# Substitutions in an antibody Fv directed at complement C1q subunit A

A surface made mostly of loops poses a mixed chemical problem: a binder must accommodate exposed backbone, charges of both signs and scattered hydrophobic side chains, while compensating for the water it displaces. The site considered here is such a surface, on the C1q domain of human complement C1q subcomponent subunit A.

Target sequence: KDQPRPAFSAIRRNPPMGGNVVIFDTVITNQEEPYQNHSGRFVCTVPGYYYFTFQVLSQWEICLSIVSSSRGQVRRSLGFCDTTNKGLFQVVSGGMVLQLQQGDQVWVEKDPKKGHIYQGSEADSVFSGFLIFPSA

Starting Fv: VH: EVQLVQSGAEVKKPGSSVKVSCKASGYTFDDTRISWVRQAPGQGLEWMGEISPTSGDTYYAQKFQGRVTITADESTSTAYMELSSLRSEDTAVYYCARSYSDDTVFLYWGQGTLVTVSS VL: NFMLTQPHSVSESPGKTVTISCTRSSGSIGGDNVQWYQQRPGSAPTTVIYRDKKRPSGVPDRFSGSIDSSSNSASLTISGLKTEDEADYYCQSFDGSNYGYVFGGGTKLTVL

In silico complex, binder last:
């Protein structure tokens, strides 16, 4: 309890329409409140090594990236994609460990050309992250 | 303000083709999809197909597969629907409608284009 | 492929409440969002409900949407009915399995 232990999981229920940032508007867990559910961005307050993962449901083509920004520089994973175009349910999952400094942000972006995300009420898409260990 | 402005009414003979345009203003195509929906006189709404202008991907209702071609020109923010081998049953008002790429609601509709196929 | 079935017509007096049903023939009504459109004669449709129960800006709060999983249906409810509400109403959903939009057959609302 003497040290912050940031951790979050958020899902999609009624996200804003449009834009390429995939917003997970409904918080399940938001310990230390690092996740800004209105913007879809994790904000680092404890420097350290973090794990981020997402599981996003789609029936058509989808490419997602884990994106981070630090000191004005934006870095993007190449993409976690499923380009199957057959209407079957699929879960695209991605994850990575990132070393973050205070103020760094992390979010999920979709490729607008391959950005189909399931919008119904019978299954969830989720974005999660947590501190593995702080930097010394 | 977002607007979808369609080309004017057309009268066509059976067996010919019609091409209806839908010009968008007040937004760009890059976060949208454009659908075409028709309504025969006294009848309900019927989805024909859709294009994602940025990717060029198209999807067509099975009923119109092979007869409908939907295209878009990003530089002019205009979508087109061409229906071939016209029959009297194709007499209808044709609407274009816009959705965001990550949603399934048609928030904006064109004014409609009456196509009459005279027998 | 699924169908959305609506009553052909409904009527009710000004000030009263009307409910228009939209029943999905196969697969779950919750499988994709349900939208509702209002269409007055000679005009293009306009959205009154999206994502099952959300209202676009400018739509009065007397319009509401709901989902009933047990009857596999969606409903549009209009309270405080006004003569200006007389129109055709369509429900719409998306068939993710076959990539297509599905409209209900439409309901003519008469305000007596």
């Amino acid at each position: 309890k003497d040290q912050p232990r940031p951790a979050f999981s958020a899902i999609r229920r009624n996200p804003p329409m449009g834009g390429n940032v995939v917003i997970f508007d409904t918080v399940i867990t938001n310990q230390e409140e690092p996740y800004q559910n209105h913007s879809g961005r994790f904000v680092c307050t404890v420097p350290g090594y973090y794990y981020f993962t997402f599981q996003v449901l789609s029936q058509w083509e989808i490419c997602l990236s884990i994106v981070s920004s630090s000191r004005g520089q934006v870095r993007r994973s190449l993409g976690f994609c499923d380009t199957t175009n057959k209407g079957l349910f699929q879960v695209v999952s991605g994850g990575m460990v990132l070393q973050l400094q205070q103020g760094d942000q992390v979010w999920v972006e979709k490729d607008p050309k391959k950005g189909h995300i399931y919008q119904g009420s019978e299954a969830d898409s989720v974005f999660s992250g947590f501190l593995i260990f702080p930097s010394a | 303000e977002v607007q979808l402005v369609q080309s004017g009414a057309e009268v066509k003979k059976p067996g010919s083709s019609v091409k209806v345009s839908c010009k968008a203003s007040g937004y760009t195509f890059d976060d949208t999809r454009i659908s075409w929906v028709r309504q025969a006189p006294g009848q309900g709404l019927e989805w024909m197909g859709e294009i994602s202008p940025t990717s060029g991907d198209t999807y067509y209702a099975q009923k119109f597969q092979g007869r409908v071609t939907i295209t878009a020109d990003e530089s002019t923010s205009t979508a087109y629907m061409e229906l071939s081998s016209l029959r009297s049953e194709d007499t209808a008002v044709y609407y274009c409608a816009r959705s965001y790429s990550d949603d399934t609601v048609f928030l904006y509709w064109g004014q409609g284009t009456l196509v009459t196929v005279s027998s | 492929n699924f169908m959305l079935t609506q009553p052909h017509s409904v009527s009710e007096s000004p000030g009263k409440t009307v409910t228009i049903s939209c029943t999905r023939s196969s697969g779950s009504i919750g499988g994709d969002n349900v939208q509702w459109y209002q269409q007055r004669p000679g005009s293009a449709p306009t959205t009154v409900i999206y994502r099952d129960k959300k209202r676009p800006s400018g739509v009065p709060d007397r319009f509401s949407g709901s989902i009933d999983s047990s009857s596999n249906s969606a409903s549009l409810t209009i309270s405080g009915l006004k003569t200006e509400d007389e129109a055709d109403y369509y429900c719409q959903s998306f068939d993710g399995s076959n990539y297509g939009y599905v409209f209900g057959g439409g309901t003519k609302l008469t305000v007596l």

All structures and outcomes below are computed predictions, plausible but not verified by measurement. Residues are numbered sequentially along each chain, without an antibody numbering scheme.

## Round 1: heavy-chain D103E and L107P, light-chain S97D and Y99R

With the starting design as the baseline, D103E, L107P, S97D and Y99R keep predicted affinity about level. Heavy-chain Glu103 adds a hydrogen bond to target Gln119, while Pro107 gives up the leucine's contact with target Met17, so gain and loss may cancel. Light-chain Arg99 lies against target Trp60 as the tyrosine does. The starting design is retained.

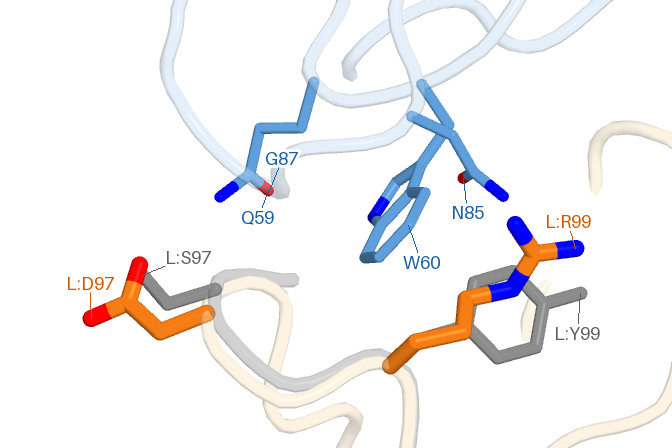
Light-chain S97D and Y99R (old side chains gray, new ones orange) with target Gln59, Trp60, Asn85 and Gly87 (blue). The close-ups each come from a single predicted structure, whose polar contacts are dashed; the discussion ignores those that don't recur across predictions.

## Round 2: heavy-chain D57K, light-chain G31R and K54Q

Once D57K, G31R and K54Q are adopted, the Fv is predicted to bind more tightly. Heavy-chain D57K removes a negative charge near target Glu61, probably relieving repulsion. Light-chain Arg31 keeps the backbone hydrogen bond to target Tyr118 and adds packing against target Phe89 and Glu122, while light-chain Gln54 gains a hydrogen bond to target Asn14. Any of these could contribute, and all three are carried forward.

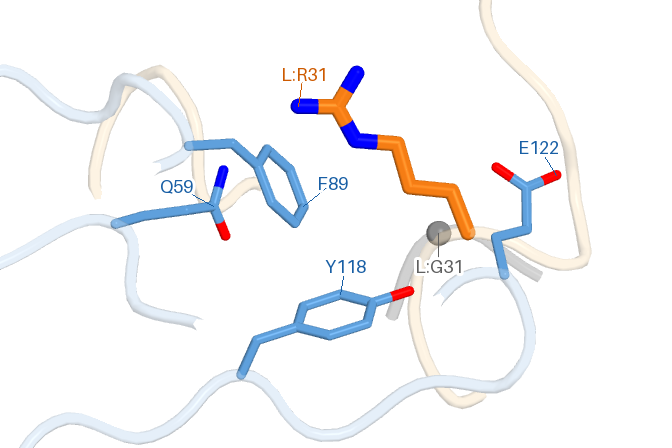
Light-chain G31R with target Gln59, Phe89, Tyr118 and Glu122.

## Round 3: heavy-chain S52N, light-chain G30R

When S52N and G30R are introduced into the best design so far, modelled binding improves. Heavy-chain Ser52 has no stable contact, whereas the longer asparagine hydrogen-bonds to the backbone of target Pro112. Light-chain Arg30 preserves the backbone pairing with target Ser121 and now rests against that residue; its charge may also suit nearby target Glu122. Both substitutions are kept.

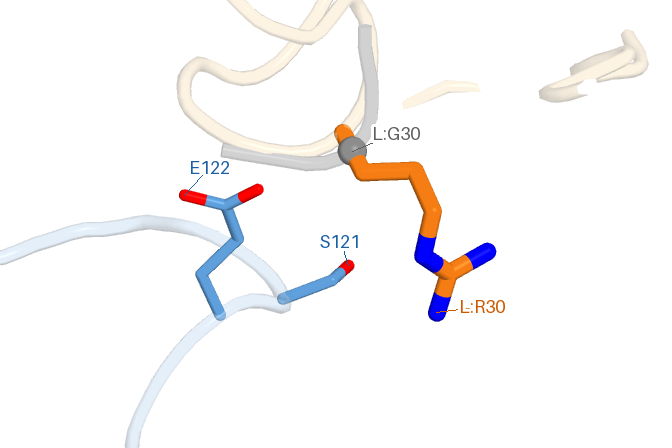
Light-chain G30R with target Ser121 and Glu122.

## Round 4: light-chain R51V and S97Y

For R51V with S97Y, the computed outcome is negative for binding. Light-chain Arg51 hydrogen-bonds to target Asn14 and the Pro15 backbone, and lies against target Pro15 and Met17. The short valine retains contact only with Asn14. This loss probably outweighs the new packing of light-chain Tyr97 against target Phe89, and the pair is discarded.

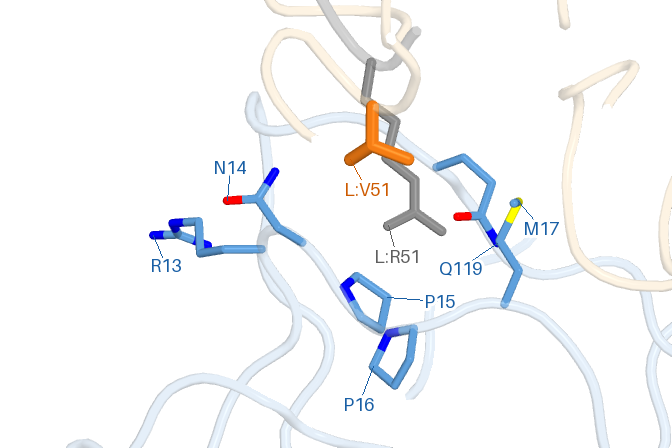
Light-chain R51V with target Asn14, Pro15, Met17 and Gln119.

## Round 5: heavy-chain D103E, light-chain N98I

If D103E and N98I go ahead, the variant is expected to match the best design so far. Either acid at heavy-chain position 103 contacts target Met17, and either residue at light-chain position 98 only grazes target Trp60. With so little changing locally, a level result is reasonable. The variant is not adopted.

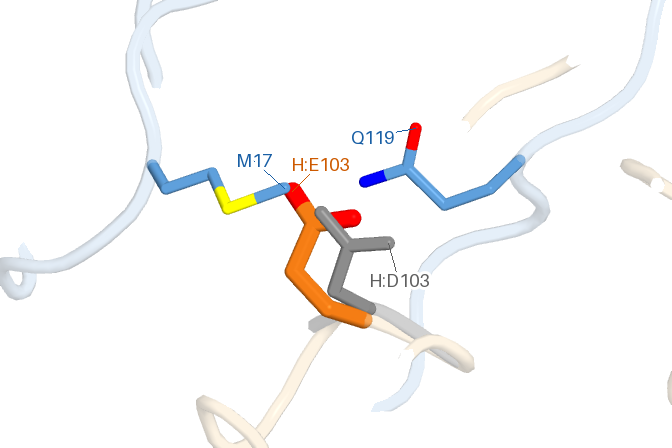
Heavy-chain D103E with target Met17 and Gln119.

## Round 6: heavy-chain S55E and D103M, light-chain N33H and Q54Y

Spread over four binder loops, S55E, D103M, N33H and Q54Y leave predicted binding much as it is. Light-chain His33 fits more closely against target Gln119 and Gly120, but light-chain Tyr54 loses the hydrogen bond to target Asn14. Heavy-chain Glu55 brings like charge near target Glu61, and heavy-chain Met103 still touches target Met17. The effects may offset one another, and none is kept.

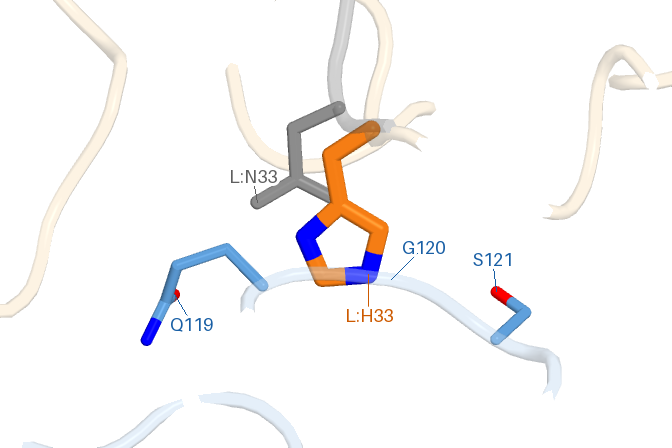
Light-chain N33H with target Gln119, Gly120 and Ser121.

## Round 7: light-chain N33Q and F94M

Relative to the best design so far, N33Q and F94M hold predicted affinity at baseline. Light-chain Gln33 hydrogen-bonds to the backbone of target Gln119, while light-chain position 94 stays at the fringe of target Trp60. The new bond may do little more than replace one to water. Neither substitution is retained.

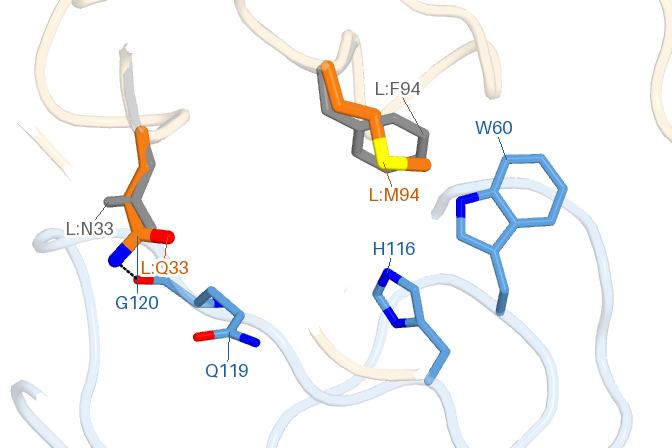
Light-chain N33Q and F94M with target Trp60, His116, Gln119 and Gly120.

## Round 8: heavy-chain T54S and L107P, light-chain F94L and Y99R

With T54S, L107P, F94L and Y99R in place, the Fv is predicted to bind as before. Heavy-chain Ser54 largely withdraws from target Lys113, and heavy-chain Pro107 leaves target Met17, suggesting that neither contact is essential. Light-chain Arg99 again covers target Trp60, plausibly because its flat guanidinium group can stand in for a ring. The set is not carried forward.

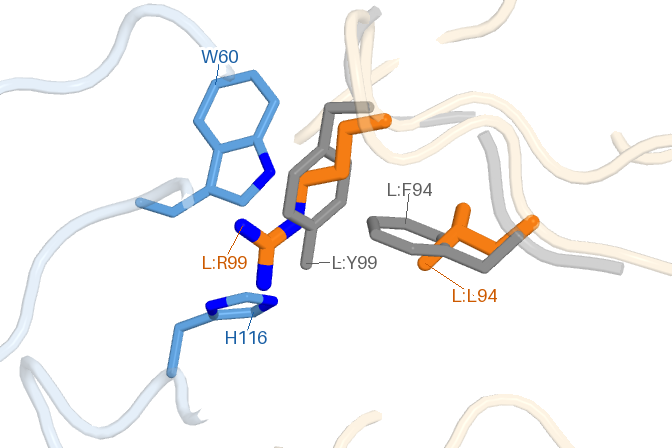
Light-chain Y99R and F94L with target Trp60 and His116.

## Round 9: heavy-chain V105M, light-chain G96F

When V105M and G96F are introduced, modelled binding is essentially unchanged. Light-chain Phe96 exchanges a backbone hydrogen bond to target Trp60 for packing against target Gln59 and Trp60, while heavy-chain Met105 loses most of the valine's contact with target Met17. The added bulk appears to bring no net benefit, and both are set aside.

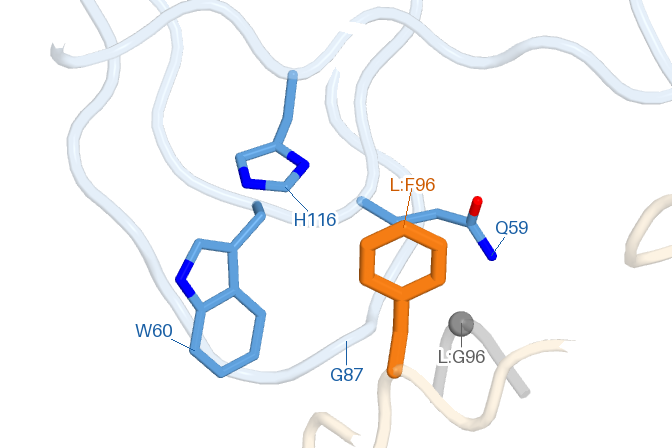
Light-chain G96F with target Gln59, Trp60, Gly87 and His116.

## Round 10: heavy-chain F29S, T54A and D103E, light-chain N98I

For F29S, T54A, D103E and N98I together, the computed outcome is positive for binding. The last two are neutral as a pair in round 5, which implicates F29S or T54A, perhaps in combination with them. Direct contacts do not explain the gain: heavy-chain position 29 has none that persists, and heavy-chain Ala54 only brushes target Lys113. Heavy-chain Asp30, however, now hydrogen-bonds to target Asn20 and touches target Pro112, so removing the adjacent phenylalanine may let CDR-H1 resettle. All four are carried forward.

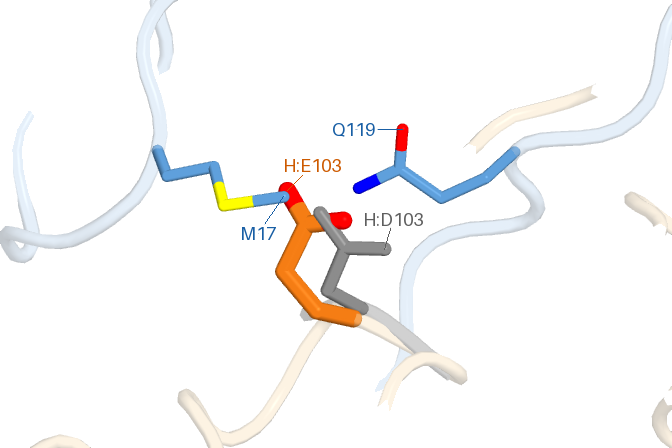
Heavy-chain D103E with target Met17 and Gln119.

## Round 11: heavy-chain R33S, light-chain D32N, I98E and Y99R

Against this new baseline, R33S, D32N, I98E and Y99R lower predicted affinity. The substituted residues offer little explanation, since the first three have marginal contacts at most and light-chain Arg99 still meets target Trp60. The cost may be indirect: heavy-chain Asp31 loses its salt bridge to target Lys110, and heavy-chain Asp102 its backbone hydrogen bond to target Gln119. The set is discarded.

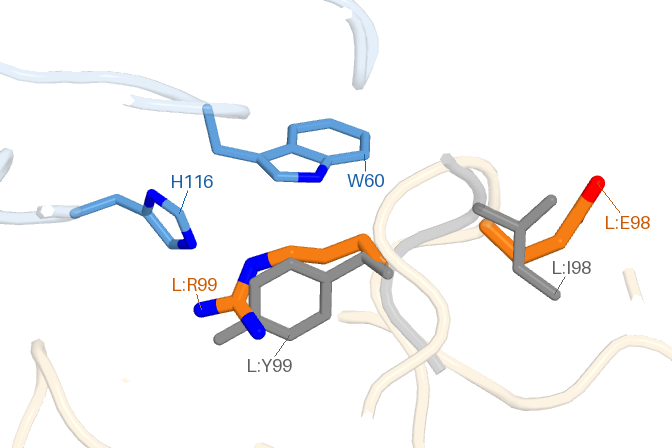
Light-chain Y99R and I98E with target Trp60 and His116.

## Round 12: light-chain S97D and I98N

Once S97D and I98N are made, the Fv is expected to bind about as tightly as before. Light-chain Asp97 gains a hydrogen bond to target Gln59, possibly offset by loss of the salt bridge between light-chain Arg31 and target Glu122. Light-chain position 98 remains peripheral, and neither change is kept.

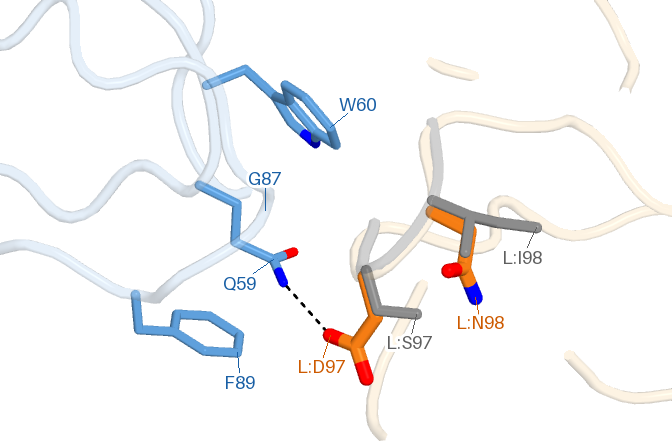
Light-chain S97D and I98N with target Gln59, Trp60, Gly87 and Phe89.

## Round 13: heavy-chain N52S and E103Q, light-chain R30G

If N52S, E103Q and R30G go ahead, the best design so far is predicted to remain the better binder. Heavy-chain Ser52 lacks the hydrogen bond to target Pro112, and light-chain Gly30 holds target Ser121 but no longer reaches Glu122. Heavy-chain Gln103 still contacts target Met17. Reversing round 3 is the likely cause, although E103Q cannot be excluded. The variant is dropped.

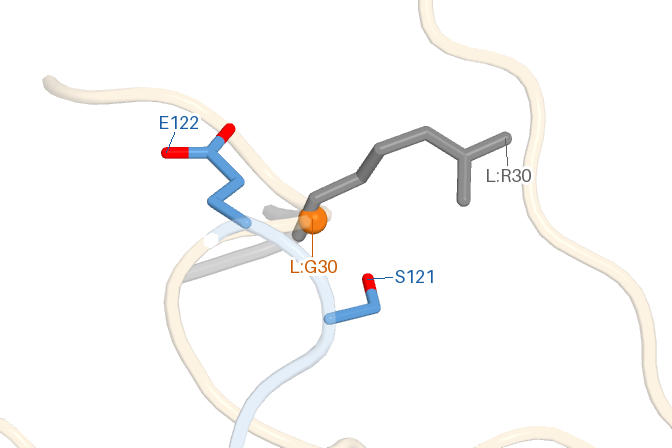
Light-chain R30G with target Ser121 and Glu122.

## Round 14: heavy-chain A54S, light-chain N33L

Placed in CDR-H2 and CDR-L1, A54S and N33L leave modelled binding about where it is. Heavy-chain Ser54 regains contact with target Lys113. Light-chain Leu33 trades a hydrogen bond to the backbone of target Gln119 for packing against that residue and Gly120, suggesting that either polar or nonpolar contact serves here. Neither is adopted.

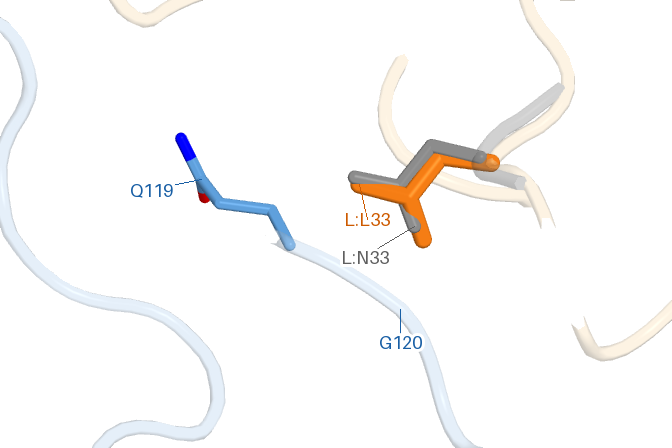
Light-chain N33L with target Gln119 and Gly120.

## Round 15: heavy-chain R33Y, light-chain R30G, R31F and N33P

Compared with the best design so far, R33Y, R30G, R31F and N33P lower predicted affinity sharply. Light-chain Phe31 preserves the packing against target Phe89 and Glu122 but cannot form the salt bridge, and light-chain Gly30 loses the backbone pairing with target Ser121. Light-chain Pro33 gives up the hydrogen bond to target Gln119 and may distort CDR-L1, while heavy-chain Tyr33 makes no lasting contact. Combined changes in the charge and shape of CDR-L1 are a plausible cause. All four are rejected.

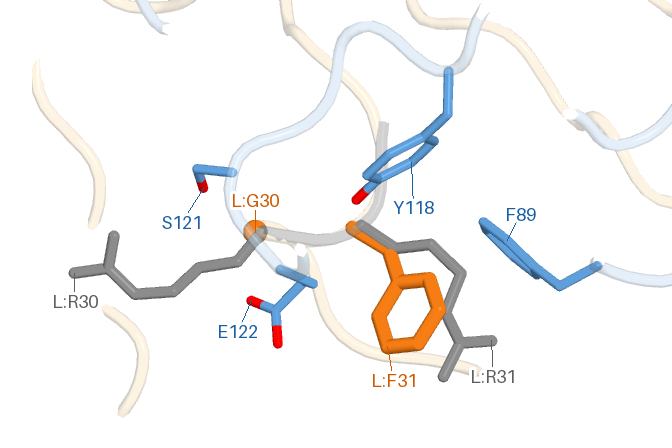
Light-chain R31F and R30G with target Phe89, Tyr118, Ser121 and Glu122.

## Round 16: heavy-chain S55D and D102G, light-chain R51F

With S55D, D102G and R51F in place, the Fv is predicted to bind far more loosely. Heavy-chain Gly102 has no carboxylate to pair with target Arg12 and Lys110, and heavy-chain Asp55 pulls back from target Lys113. Light-chain Phe51 still touches target Met17 but loses the hydrogen bonds to target Asn14 and Pro15. Removing two polar anchors at once probably accounts for the large loss, and the set is discarded.

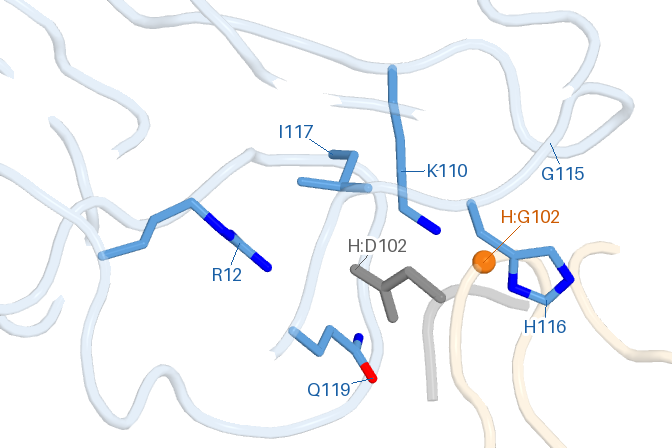
Heavy-chain D102G with target Arg12, Lys110, His116 and Gln119.

## The final design

The best design overall is that of round 10, which has a confidently modelled interface and is predicted to bind far better than the start. It carries heavy-chain F29S, S52N, T54A, D57K and D103E, and light-chain G30R, G31R, K54Q and N98I.

Final Fv: VH: EVQLVQSGAEVKKPGSSVKVSCKASGYTSDDTRISWVRQAPGQGLEWMGEINPASGKTYYAQKFQGRVTITADESTSTAYMELSSLRSEDTAVYYCARSYSDETVFLYWGQGTLVTVSS VL: NFMLTQPHSVSESPGKTVTISCTRSSGSIRRDNVQWYQQRPGSAPTTVIYRDKQRPSGVPDRFSGSIDSSSNSASLTISGLKTEDEADYYCQSFDGSIYGYVFGGGTKLTVL

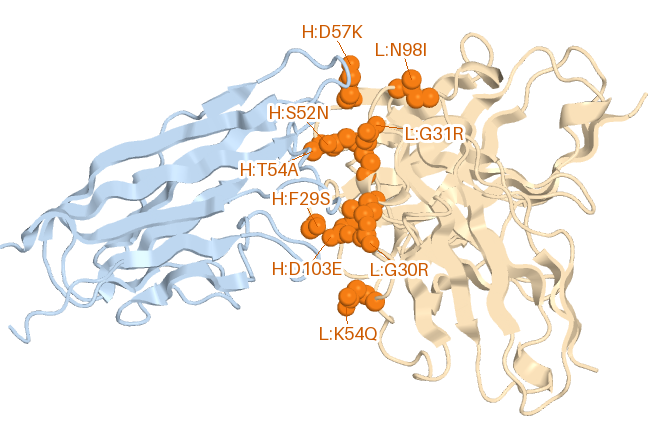
The final complex, with the target pale blue, the binder pale orange and side chains that differ from the start as orange spheres.

## What this target wants from a binder

The predictions favor matched charges and hydrogen bonds to exposed loop backbone, although each assignment is inferred from grouped substitutions. On the heavy chain, they favor aspartates at 31 and 102 facing target Lys110, the latter also reaching target Arg12. They also favor asparagine at 52 for the backbone of target Pro112, and no acid at 57 beside target Glu61. Small residues at heavy-chain 29 and 54 may help indirectly.

On the light chain, they favor arginines at 30 and 31 against target Ser121, Glu122 and Phe89, with arginine at 51 and glutamine at 54 hydrogen-bonding to target Asn14.

Target Met17 and Trp60 stay covered, partly by heavy-chain Tyr100 and Tyr59 respectively, but surrounding positions, including heavy-chain 103, 105 and 107 and light-chain 94 and 96, tolerate change. The predictions argue mainly against replacing the charged anchors with glycine or hydrophobic side chains, even where packing survives, and possibly against proline in CDR-L1.